# A nanobody on the arginine–proline loop of GldM

Arg77 is the residue to notice first on this target. It sits beside Arg76 in an exposed loop, so two positive charges stand next to each other. The chain then turns greasy at once, running through Pro78, Val79, Leu80, Pro81 and Ala82. The strands alongside add Glu69, Ile73, Arg74, Tyr106 and Glu108, and Tyr98 comes from a helix. A binder here meets charge at one end of the loop and nonpolar surface at the other.

The target is the C-terminal domain of GldM, a gliding motility protein, from Hymenobacter. GldM belongs to the machinery that drives gliding and protein secretion in bacteria of this group.

Target sequence: MKKLLLPLALLSTEWASAQTACPVPQLKVFHNEQEISATGSPMVPTVTLKLTNDPACATPVSYQIKKAEMALIRGRRPVLPARLIQGSEVDMTSFAKYAQPGDRIYIEVLDMVATTAGSQAKPYQMVPEQNIHLNWVLTK

The binder is a nanobody, a single antibody domain that makes contact mainly through three loops, CDR1, CDR2 and CDR3. Its residues are numbered sequentially along the chain shown, not by an antibody scheme.

Starting nanobody: EVQLVESGGGLVQAGGSLRLSCAASGSTFSKDSVGWYRQAPGKQRVVVASIDDEGDTIYSNSVKGRFTISRDNAKNTVYLQMNSLKPEDTAVYYCWLGRRVLTNYWGQGTQVTVSS

A model of the two together, with the target as the first chain:
């Protein structure tokens, strides 16, 4: 009988806790490489969705969005069907035609991968209570 | 779960009229946004008209003044009155219902064909 199988189970309980996972990344919206303010910015013809590390993250992680959803919201309801976004580059023309000041663009990340330094990209496991989203309030 | 059933499509001559209906089941319809979308052969599905729970409407420019969206919350039904039809209006017309921020429900579609 070999003793090597028991020590691995014990290491996971006490000393693995010293290595903290980064907080969930923040979703941000860019136009022409400039971040736009989600609390009030005008509609633009194209955006790039980006995930940035939480400032508390000690070990930077690179994130790549695989899928997101986007909806144009007026008051409490969508104005148009939600759009499935593949990747991070979004043509806003279909929403721009109907958007009005005071509307919101709601964006939620559905699928992404994370890469730590020197390792392969791995699917990021989404936690329901910590879904990654943004409300972008449209101004004039 | 919501199910949407369209009716009222068919063949009509240019200049004619049709009225589409979409009945919704399994929902509190009065709190939903509802609308009509169409897809012509080889093209993407695009908005025709929508109406929200407060009665605010959207129309595409190509149908404004010719088409009218309305809803009857007692019958869980949305209507599209299509007047002055043109051959360019030929498409499959889909009913859409939006309940929550990201939720889409679609009907199976009804064919509208406008002959010249």
């Amino acid at each position: 009988m070999k003793k090597l199988l028991l020590p691995l189970a014990l290491l996971s309980t006490e000393w693995a806790s010293a290595q903290t996972a980064c907080p969930v990344p923040q979703l941000k919206v860019f136009h022409n490489e400039q971040e736009i303010s989600a609390t009030g910015s005008p509609m633009v013809p194209t955006v790039t969705l980006k995930l940035t590390n939480d400032p508390a993250c000690a070990t930077p992680v690179s994130y790549q969005i695989k899928k997101a959803e986007m909806a144009l919201i007026r008051g409490r309801r969508p104005v148009l069907p939600a759009r499935l976004i593949q990747g991070s580059e979004v043509d806003m023309t279909s929403f721009a035609k109907y958007a009005q000041p005071g509307d919101r663009i709601y964006i939620e990340v559905l699928d992404m991968v994370a890469t730590t330094a020197g390792s392969q990209a791995k699917p990021y496991q989404m936690v329901p209570e910590q879904n990654i989203h943004l409300n972008w309030v449209l101004t004039k | 779960e919501v199910q949407l059933v369209e009716s009222g499509g068919g063949l009509v001559q240019a200049g004619g009229s049709l009225r589409l209906s979409c009945a919704a089941s399994g929902s509190t319809f009065s709190k939903d946004s509802v609308g009509w979308y169409r897809q012509a052969p080889g093209k993407q599905r695009v908005v025709v008209a929508s109406i929200d729970d407060e009665g605010d409407t959207i129309y595409s420019n190509s149908v404004k003044g010719r088409f009218t969206i309305s809803r009857d919350n007692a019958k869980n039904t949305v209507y599209l009155q299509m007047n002055s039809l043109k051959p360019e209006d030929t498409a499959v017309y889909y009913c859409w219902l939006g309940r929550r921020v990201l939720t889409n429900y679609w009907g199976q579609g009804t064919q509208v064909t406008v002959s010249s």

The structures and binding outcomes below were all computed, and none has been measured. Each variant was compared with the running best, the strongest design up to that point.

In the starting model, the binder's Trp96 lay across the target's Pro78, Val79, Leu80 and Pro81. Leu102 reached Glu69, Ala82, Tyr106 and Glu108, while Ser33 and Ser50 used their side chains to hydrogen-bond the backbone of Pro78 and Val79.

## CDR2 beside Val79, CDR3 beside Ile73

The first variant changed aspartate 52 to threonine in CDR2. Asp52 had made no steady contact with the target, although the nonpolar part of the loop was close by. The variant outperformed the running best in silico and replaced it. Thr52 now grazed the target's Val79, and the binder's Ile58 gained contact with Leu80. A likely reason is that an uncharged side chain is better suited than a carboxylate to nonpolar surroundings.

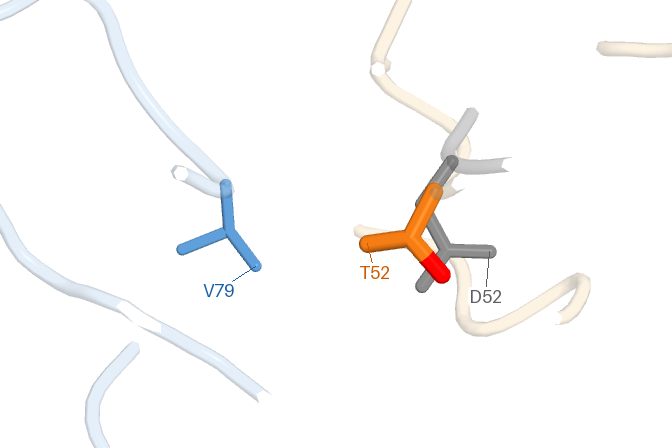
Aspartate 52 to threonine, with the old side chain in gray, the new one in orange and the target's Val79 in blue. The close-ups each come from a single predicted structure, whose polar contacts are dashed; the text goes by what most predictions agree on, which may be fewer bonds.

The next variant, built on Thr52, changed valine 101 to methionine in CDR3. Val101 had rested against the target's Ile73 and Tyr106. The change was computed to be highly favorable, a large gain, and Met101 was carried forward. It touched the same two residues, while Ile58 gave up its contact with Val79. The contact list therefore doesn't account for the size of the gain. Perhaps the longer nonpolar side chain simply covers more of the surface between the strands.

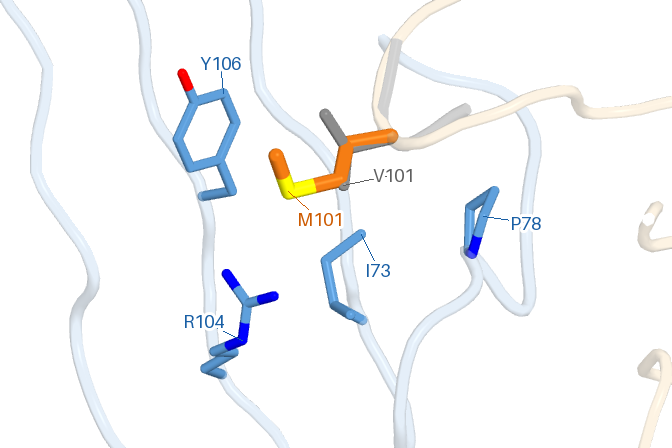
Valine 101 to methionine, near the target's Ile73, Pro78, Arg104 and Tyr106.

## CDR1 and the rim of the site

Serine 33 to threonine came next, in CDR1. The side chain of Ser33 hydrogen-bonded the backbone of the target's Pro78. This variant underperformed the running best in silico, so serine stayed. Thr33 kept the hydrogen bond and also pressed against Pro78, but Trp96 lost its own contact with that proline. The binder's Asp53 moved its salt bridge from Arg76 to Arg77, and Ile58 picked up Val79. The added methyl group may have crowded a place that Trp96 was already using.

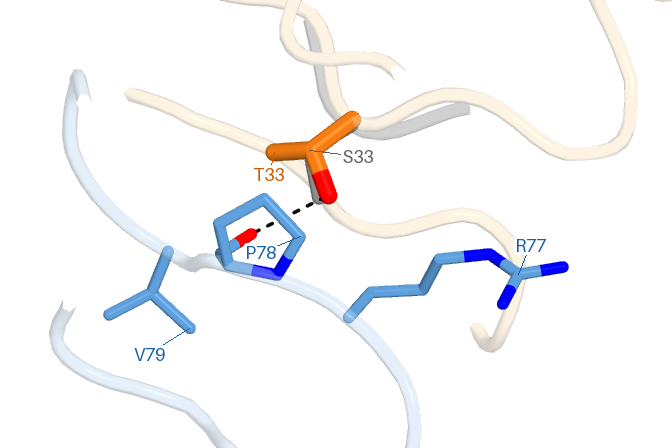
Serine 33 to threonine, near the target's Arg77, Pro78 and Val79.

Another variant changed tyrosine 59 to serine, at the edge of CDR2. Tyr59 had only brushed the target's Tyr98. Predicted affinity was essentially unchanged, and the running best stood. Ser59 made the same marginal contact, which suggests that the large aromatic ring had been contributing little.

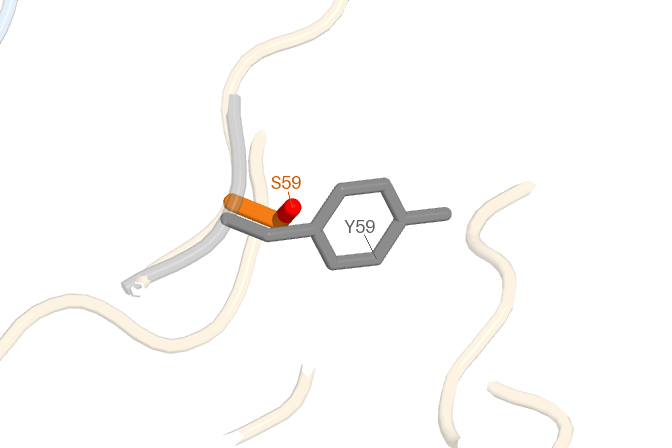
Tyrosine 59 to serine, where no target residue lies close enough to be drawn.

Back in CDR1, lysine 31 was changed to serine. Lys31 met the target through its own backbone, which hydrogen-bonded Arg77. The variant was computed to be neither favorable nor unfavorable, and lysine was kept. Ser31 made the same backbone hydrogen bond. That fits the result, since the contact doesn't depend on which side chain is present.

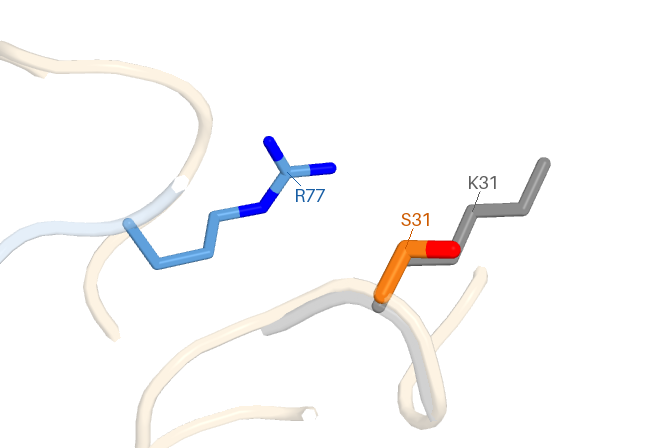
Lysine 31 to serine, near the target's Arg77.

Glycine 98 to arginine put the largest possible contrast in size into CDR3. Gly98, with no side chain beyond a hydrogen, had lightly touched the target's Pro78. The variant was expected to reduce affinity severely, and it was dropped. The model no longer placed Arg98 reliably, so no new contacts can be read from it. A long, charged side chain probably had no room where glycine had fitted against the loop.

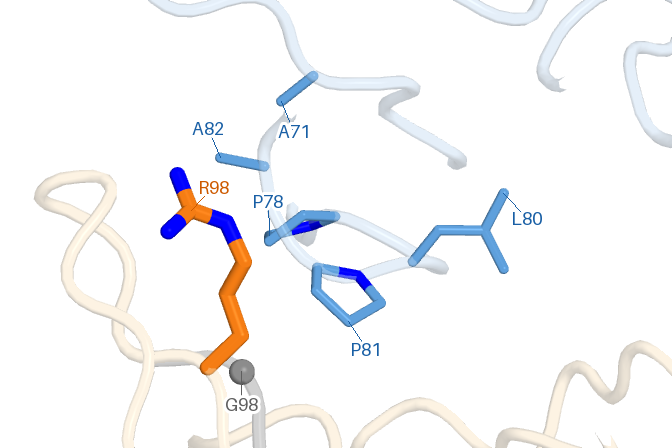
Glycine 98 to arginine, near the target's Ala71, Pro78, Leu80, Pro81 and Ala82.

## The nonpolar middle of the interface

One variant carried two changes, isoleucine 58 to phenylalanine in CDR2 and methionine 101 to valine in CDR3. In the running best, Ile58 packed against the target's Leu80 and Tyr98, and Met101 against Ile73 and Tyr106. Together the changes underperformed by a wide margin in silico, and neither was kept. Neither new side chain was placed with confidence. The bulkier ring at 58 and the shorter side chain at 101 could each have hurt, and this variant can't separate them.

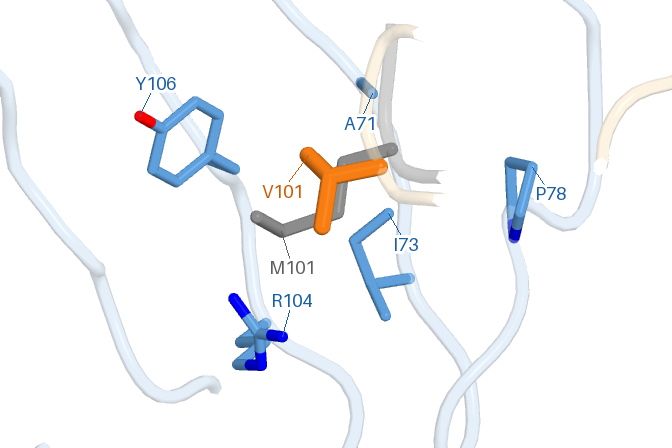
The methionine 101 to valine part of the double change, near the target's Ala71, Ile73, Pro78, Arg104 and Tyr106.

Serine 50 to valine tested a polar residue of CDR2 whose side chain hydrogen-bonded the backbone of the target's Val79. The variant was computed to be strongly unfavorable, and serine remained. Val50 packed against Val79 instead. Around it, Asp53 lost contact with Arg77, Asn104 lost its packing on Ala82, and Ile58 exchanged Leu80 for Val79. Valine's side chain can't hydrogen-bond, so the lost polar contact is the likeliest cause.

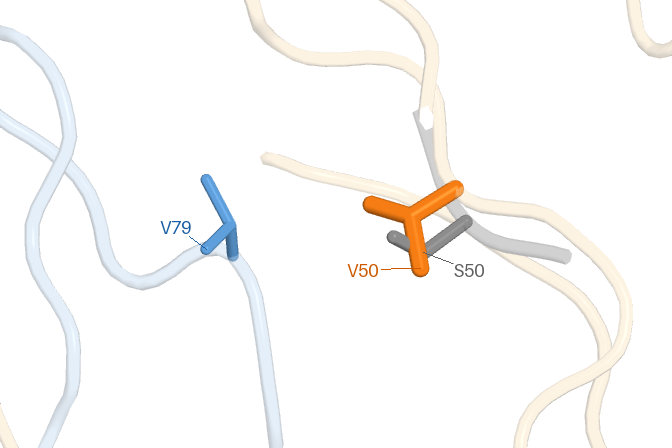
Serine 50 to valine, near the target's Val79.

In CDR3, asparagine 104 was changed to tyrosine. Asn104 packed on the target's Pro81 and Ala82, and its side chain hydrogen-bonded the backbone of Ala82. The variant was expected to reduce affinity, and asparagine stayed. Tyr104 made all the same contacts itself, but its neighbors shifted. Trp96 lost Pro78 and Leu102 lost Ala82, while the framework residue Tyr37 gained Leu80. The larger side chain may have pushed these neighbors out of place.

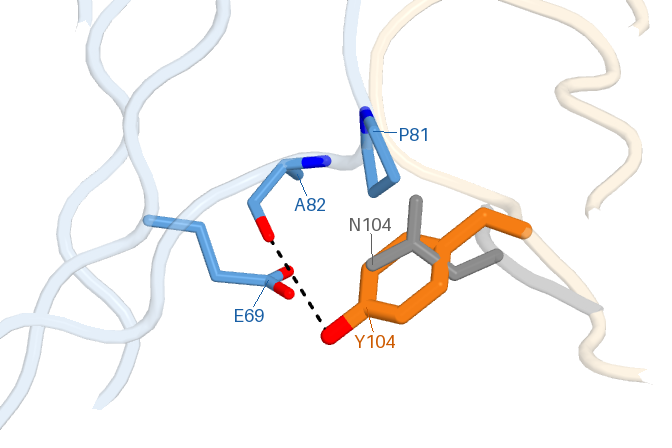
Asparagine 104 to tyrosine, near the target's Glu69, Pro81 and Ala82.

Position 59 was then changed from tyrosine to arginine. As before, Tyr59 barely reached the target's Tyr98. The variant ran level with the running best in silico and brought no reason to replace it. Arg59 had the same faint contact, so even a positive charge seemed to matter little this far out.

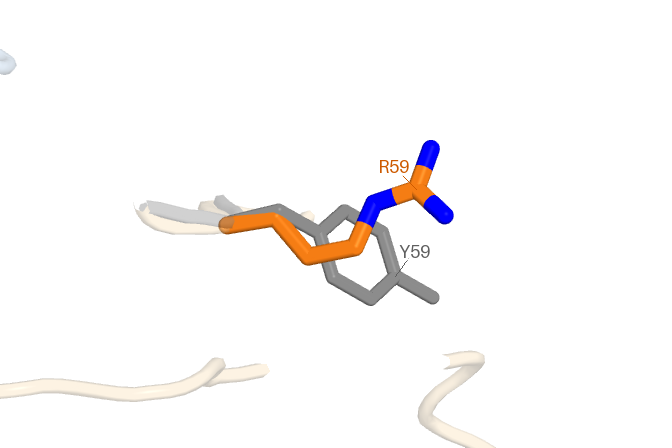
Tyrosine 59 to arginine, where no target residue lies close enough to be drawn.

## CDR3 between two glutamates

Leucine 102 to lysine placed a positive charge near two negative ones. Leu102 had packed against the target's Glu69, Ala82, Tyr106 and Glu108. The variant underperformed the running best in silico, and leucine was retained. Lys102 did form salt bridges with both Glu69 and Glu108, but it gave up Ala82 and Tyr106. The two new charge pairs apparently didn't repay the lost nonpolar contact.

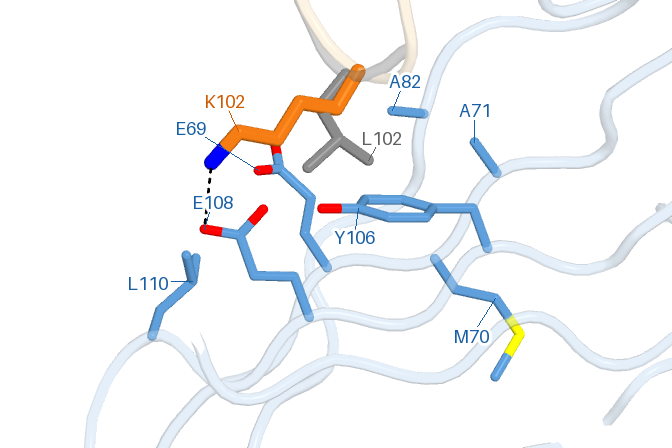
Leucine 102 to lysine, near the target's Glu69, Met70, Ala71, Ala82, Tyr106, Glu108 and Leu110.

Asparagine 104 was changed again, this time to serine. The asparagine still packed on the target's Pro81 and Ala82 and hydrogen-bonded the backbone of Ala82 through its side chain. The variant was predicted to bind about as well as the running best, which was left as it was. Ser104 only skimmed Pro81 and Ala82, and the hydrogen bond was gone. In the model, then, that bond seems to be worth little, and a small side chain is tolerated here.

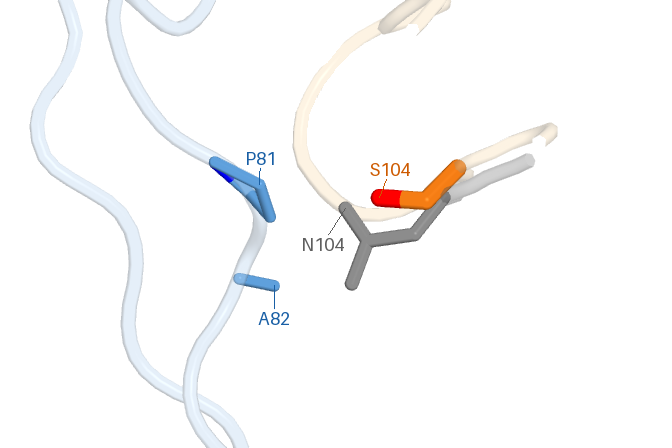
Asparagine 104 to serine, near the target's Pro81 and Ala82.

## Around the arginines

Two changes arrived together in the next variant, lysine 31 to aspartate in CDR1 and aspartate 56 to tyrosine in CDR2. Lys31 hydrogen-bonded the target's Arg77 through its backbone, and Asp56 packed against Arg74. The pair was expected to enhance affinity, and both changes joined the running best. Asp31 kept the backbone hydrogen bond and added a salt bridge to Arg76. Tyr56 still packed on Arg74, the binder's Glu54 hydrogen-bonded the backbone of Arg76 through its side chain, and Ile58 regained Val79. A negative charge beside Arg76 is a plausible source of the gain, but the share owed to each change is unknown.

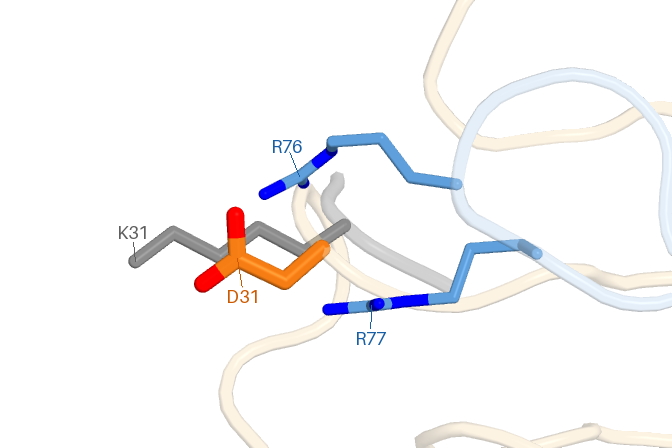
The lysine 31 to aspartate part of the double change, near the target's Arg76 and Arg77.

## The strands under CDR3

Leucine 102 to phenylalanine kept the position nonpolar but made it larger and aromatic. In the running best, Leu102 touched the target's Glu69, Met70, Ala82, Tyr106 and Glu108. The result was a tie in silico, and leucine stayed. Phe102 held every one of those contacts and added Ala71, while Trp96 lost Pro78. The gain and the loss may have roughly cancelled.

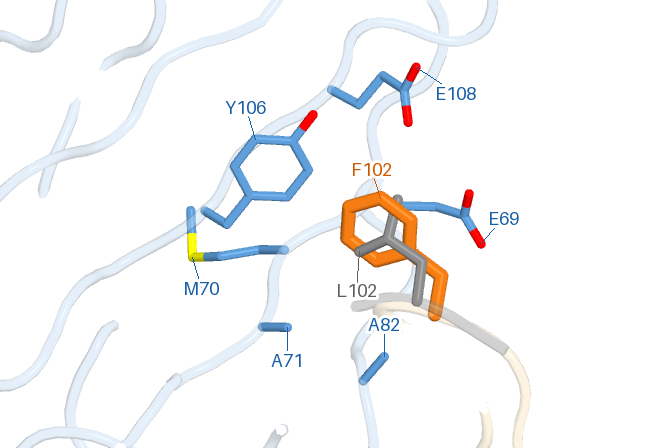
Leucine 102 to phenylalanine, near the target's Glu69, Met70, Ala71, Ala82, Tyr106 and Glu108.

Methionine 101 to valine was now made by itself. Met101 packed on the target's Ile73 and Tyr106. The variant was computed to be unfavorable, and methionine was kept. Val101 touched the same two residues, so the contact list again fails to explain the difference. The result does agree with the earlier gain from the opposite change, and the shorter side chain probably covers less nonpolar surface.

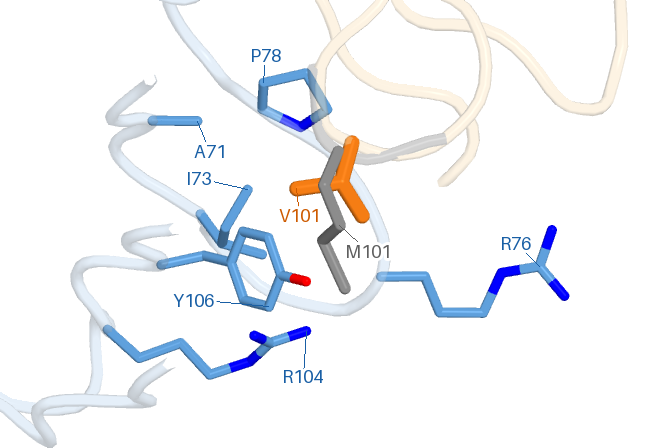
Methionine 101 to valine, near the target's Ala71, Ile73, Arg76, Pro78, Arg104 and Tyr106.

The same valine was then paired with arginine 100 to glycine. Arg100 had grazed the target's Arg77 and Pro78, and Met101 held its usual place on Ile73 and Tyr106. This double variant matched the running best in silico and wasn't adopted. Both positions kept the contacts they had. Removing a positive charge near Arg77 might have offset the cost of valine, but glycine 100 was never tried alone.

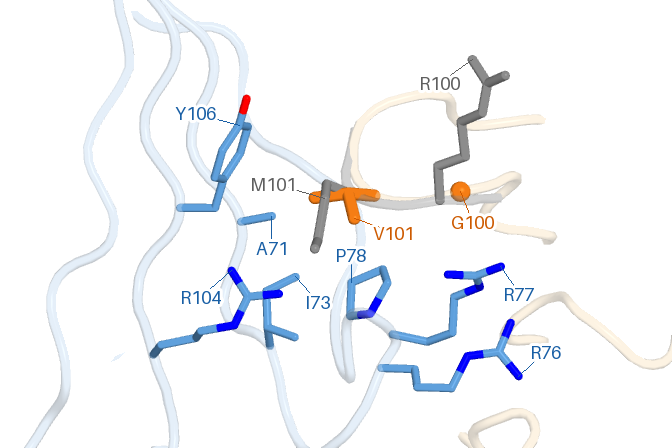
Arginine 100 to glycine with methionine 101 to valine, near the target's Ala71, Ile73, Arg76, Arg77, Pro78, Arg104 and Tyr106.

Another pairing joined tyrosine 56 to aspartate with methionine 101 to valine. Tyr56 packed on the target's Arg74, and Met101 on Ile73 and Tyr106. The variant was expected to reduce affinity, and the running best was unchanged. Asp56 and Val101 kept those contacts, but Glu54 lost its hydrogen bond to the backbone of Arg76. Valine 101 alone had already been unfavorable, so the result says little about what Tyr56 is worth.

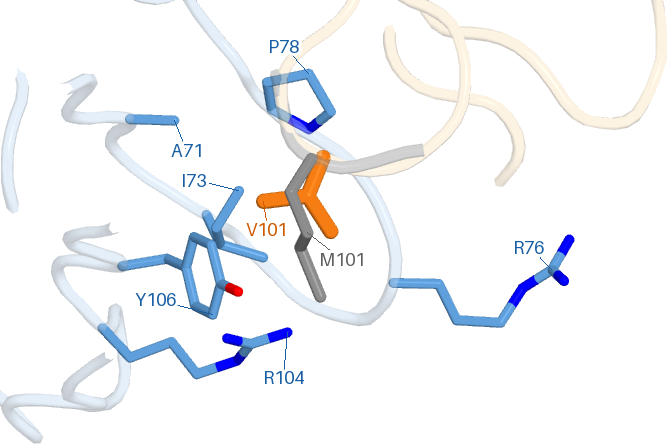
The methionine 101 to valine part of the double change, near the target's Ala71, Ile73, Arg76, Pro78, Arg104 and Tyr106.

## The outer edge of CDR2

Tyrosine 59 was also changed to phenylalanine, which removes only the hydroxyl group. Tyr59 still did no more than brush the target's Tyr98. Predicted affinity held steady, and tyrosine stayed in place. Phe59 made the same slight contact, in keeping with a position where side-chain chemistry has little influence.

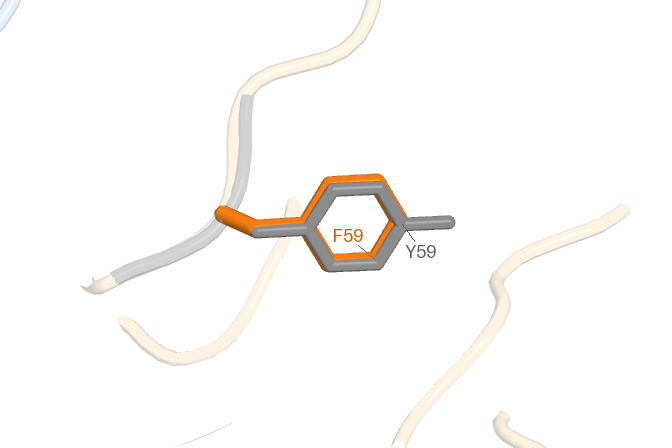
Tyrosine 59 to phenylalanine, where no target residue lies close enough to be drawn.

## The finished interface

The overall best design was the one carrying Asp31, Thr52, Tyr56 and Met101. It was predicted to bind far better than the starting nanobody, and its interface was modelled with confidence.

Best nanobody: EVQLVESGGGLVQAGGSLRLSCAASGSTFSDDSVGWYRQAPGKQRVVVASITDEGYTIYSNSVKGRFTISRDNAKNTVYLQMNSLKPEDTAVYYCWLGRRMLTNYWGQGTQVTVSS

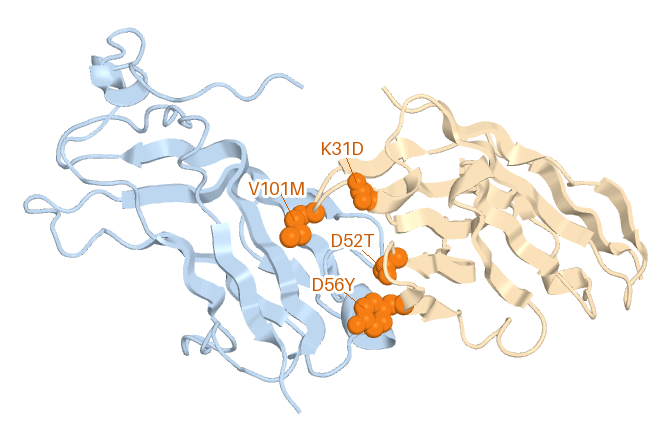
The whole complex, with the target in pale blue, the binder in pale orange, and the side chains that differ from the start as orange spheres.

## What this target wants from a binder

The predictions favor a binder that matches the loop's two halves. Against Arg76 and Arg77, they favor negative charge. Asp31 and Asp53 both form salt bridges with Arg76 in the best model. Serine at 31 gave no gain, so losing the lysine was not enough by itself, though Asp31 was tested only together with Tyr56.

Against Pro78 through Ala82, the predictions favor nonpolar side chains with small polar ones set among them. Trp96 spans most of this stretch, although it was never varied. Ser33 and Ser50 should keep their hydrogen bonds to the loop's backbone. Threonine at 33 was worse and valine at 50 far worse. Threonine is preferred to aspartate at 52. Isoleucine is the safer choice at 58, since phenylalanine was tried only alongside valine 101, in a variant that fell far behind.

Against the strands, position 101 favors methionine over valine, a preference seen in both directions. Position 102 favors a nonpolar side chain, with leucine and phenylalanine about equal and lysine worse despite its salt bridges.

The main thing to avoid is bulk where the fit is close. Arginine at 98 was strongly unfavorable, and tyrosine at 104 was worse where asparagine and serine were equivalent. Position 59 tolerated serine, arginine and phenylalanine alike, so it is predicted to be free for other purposes.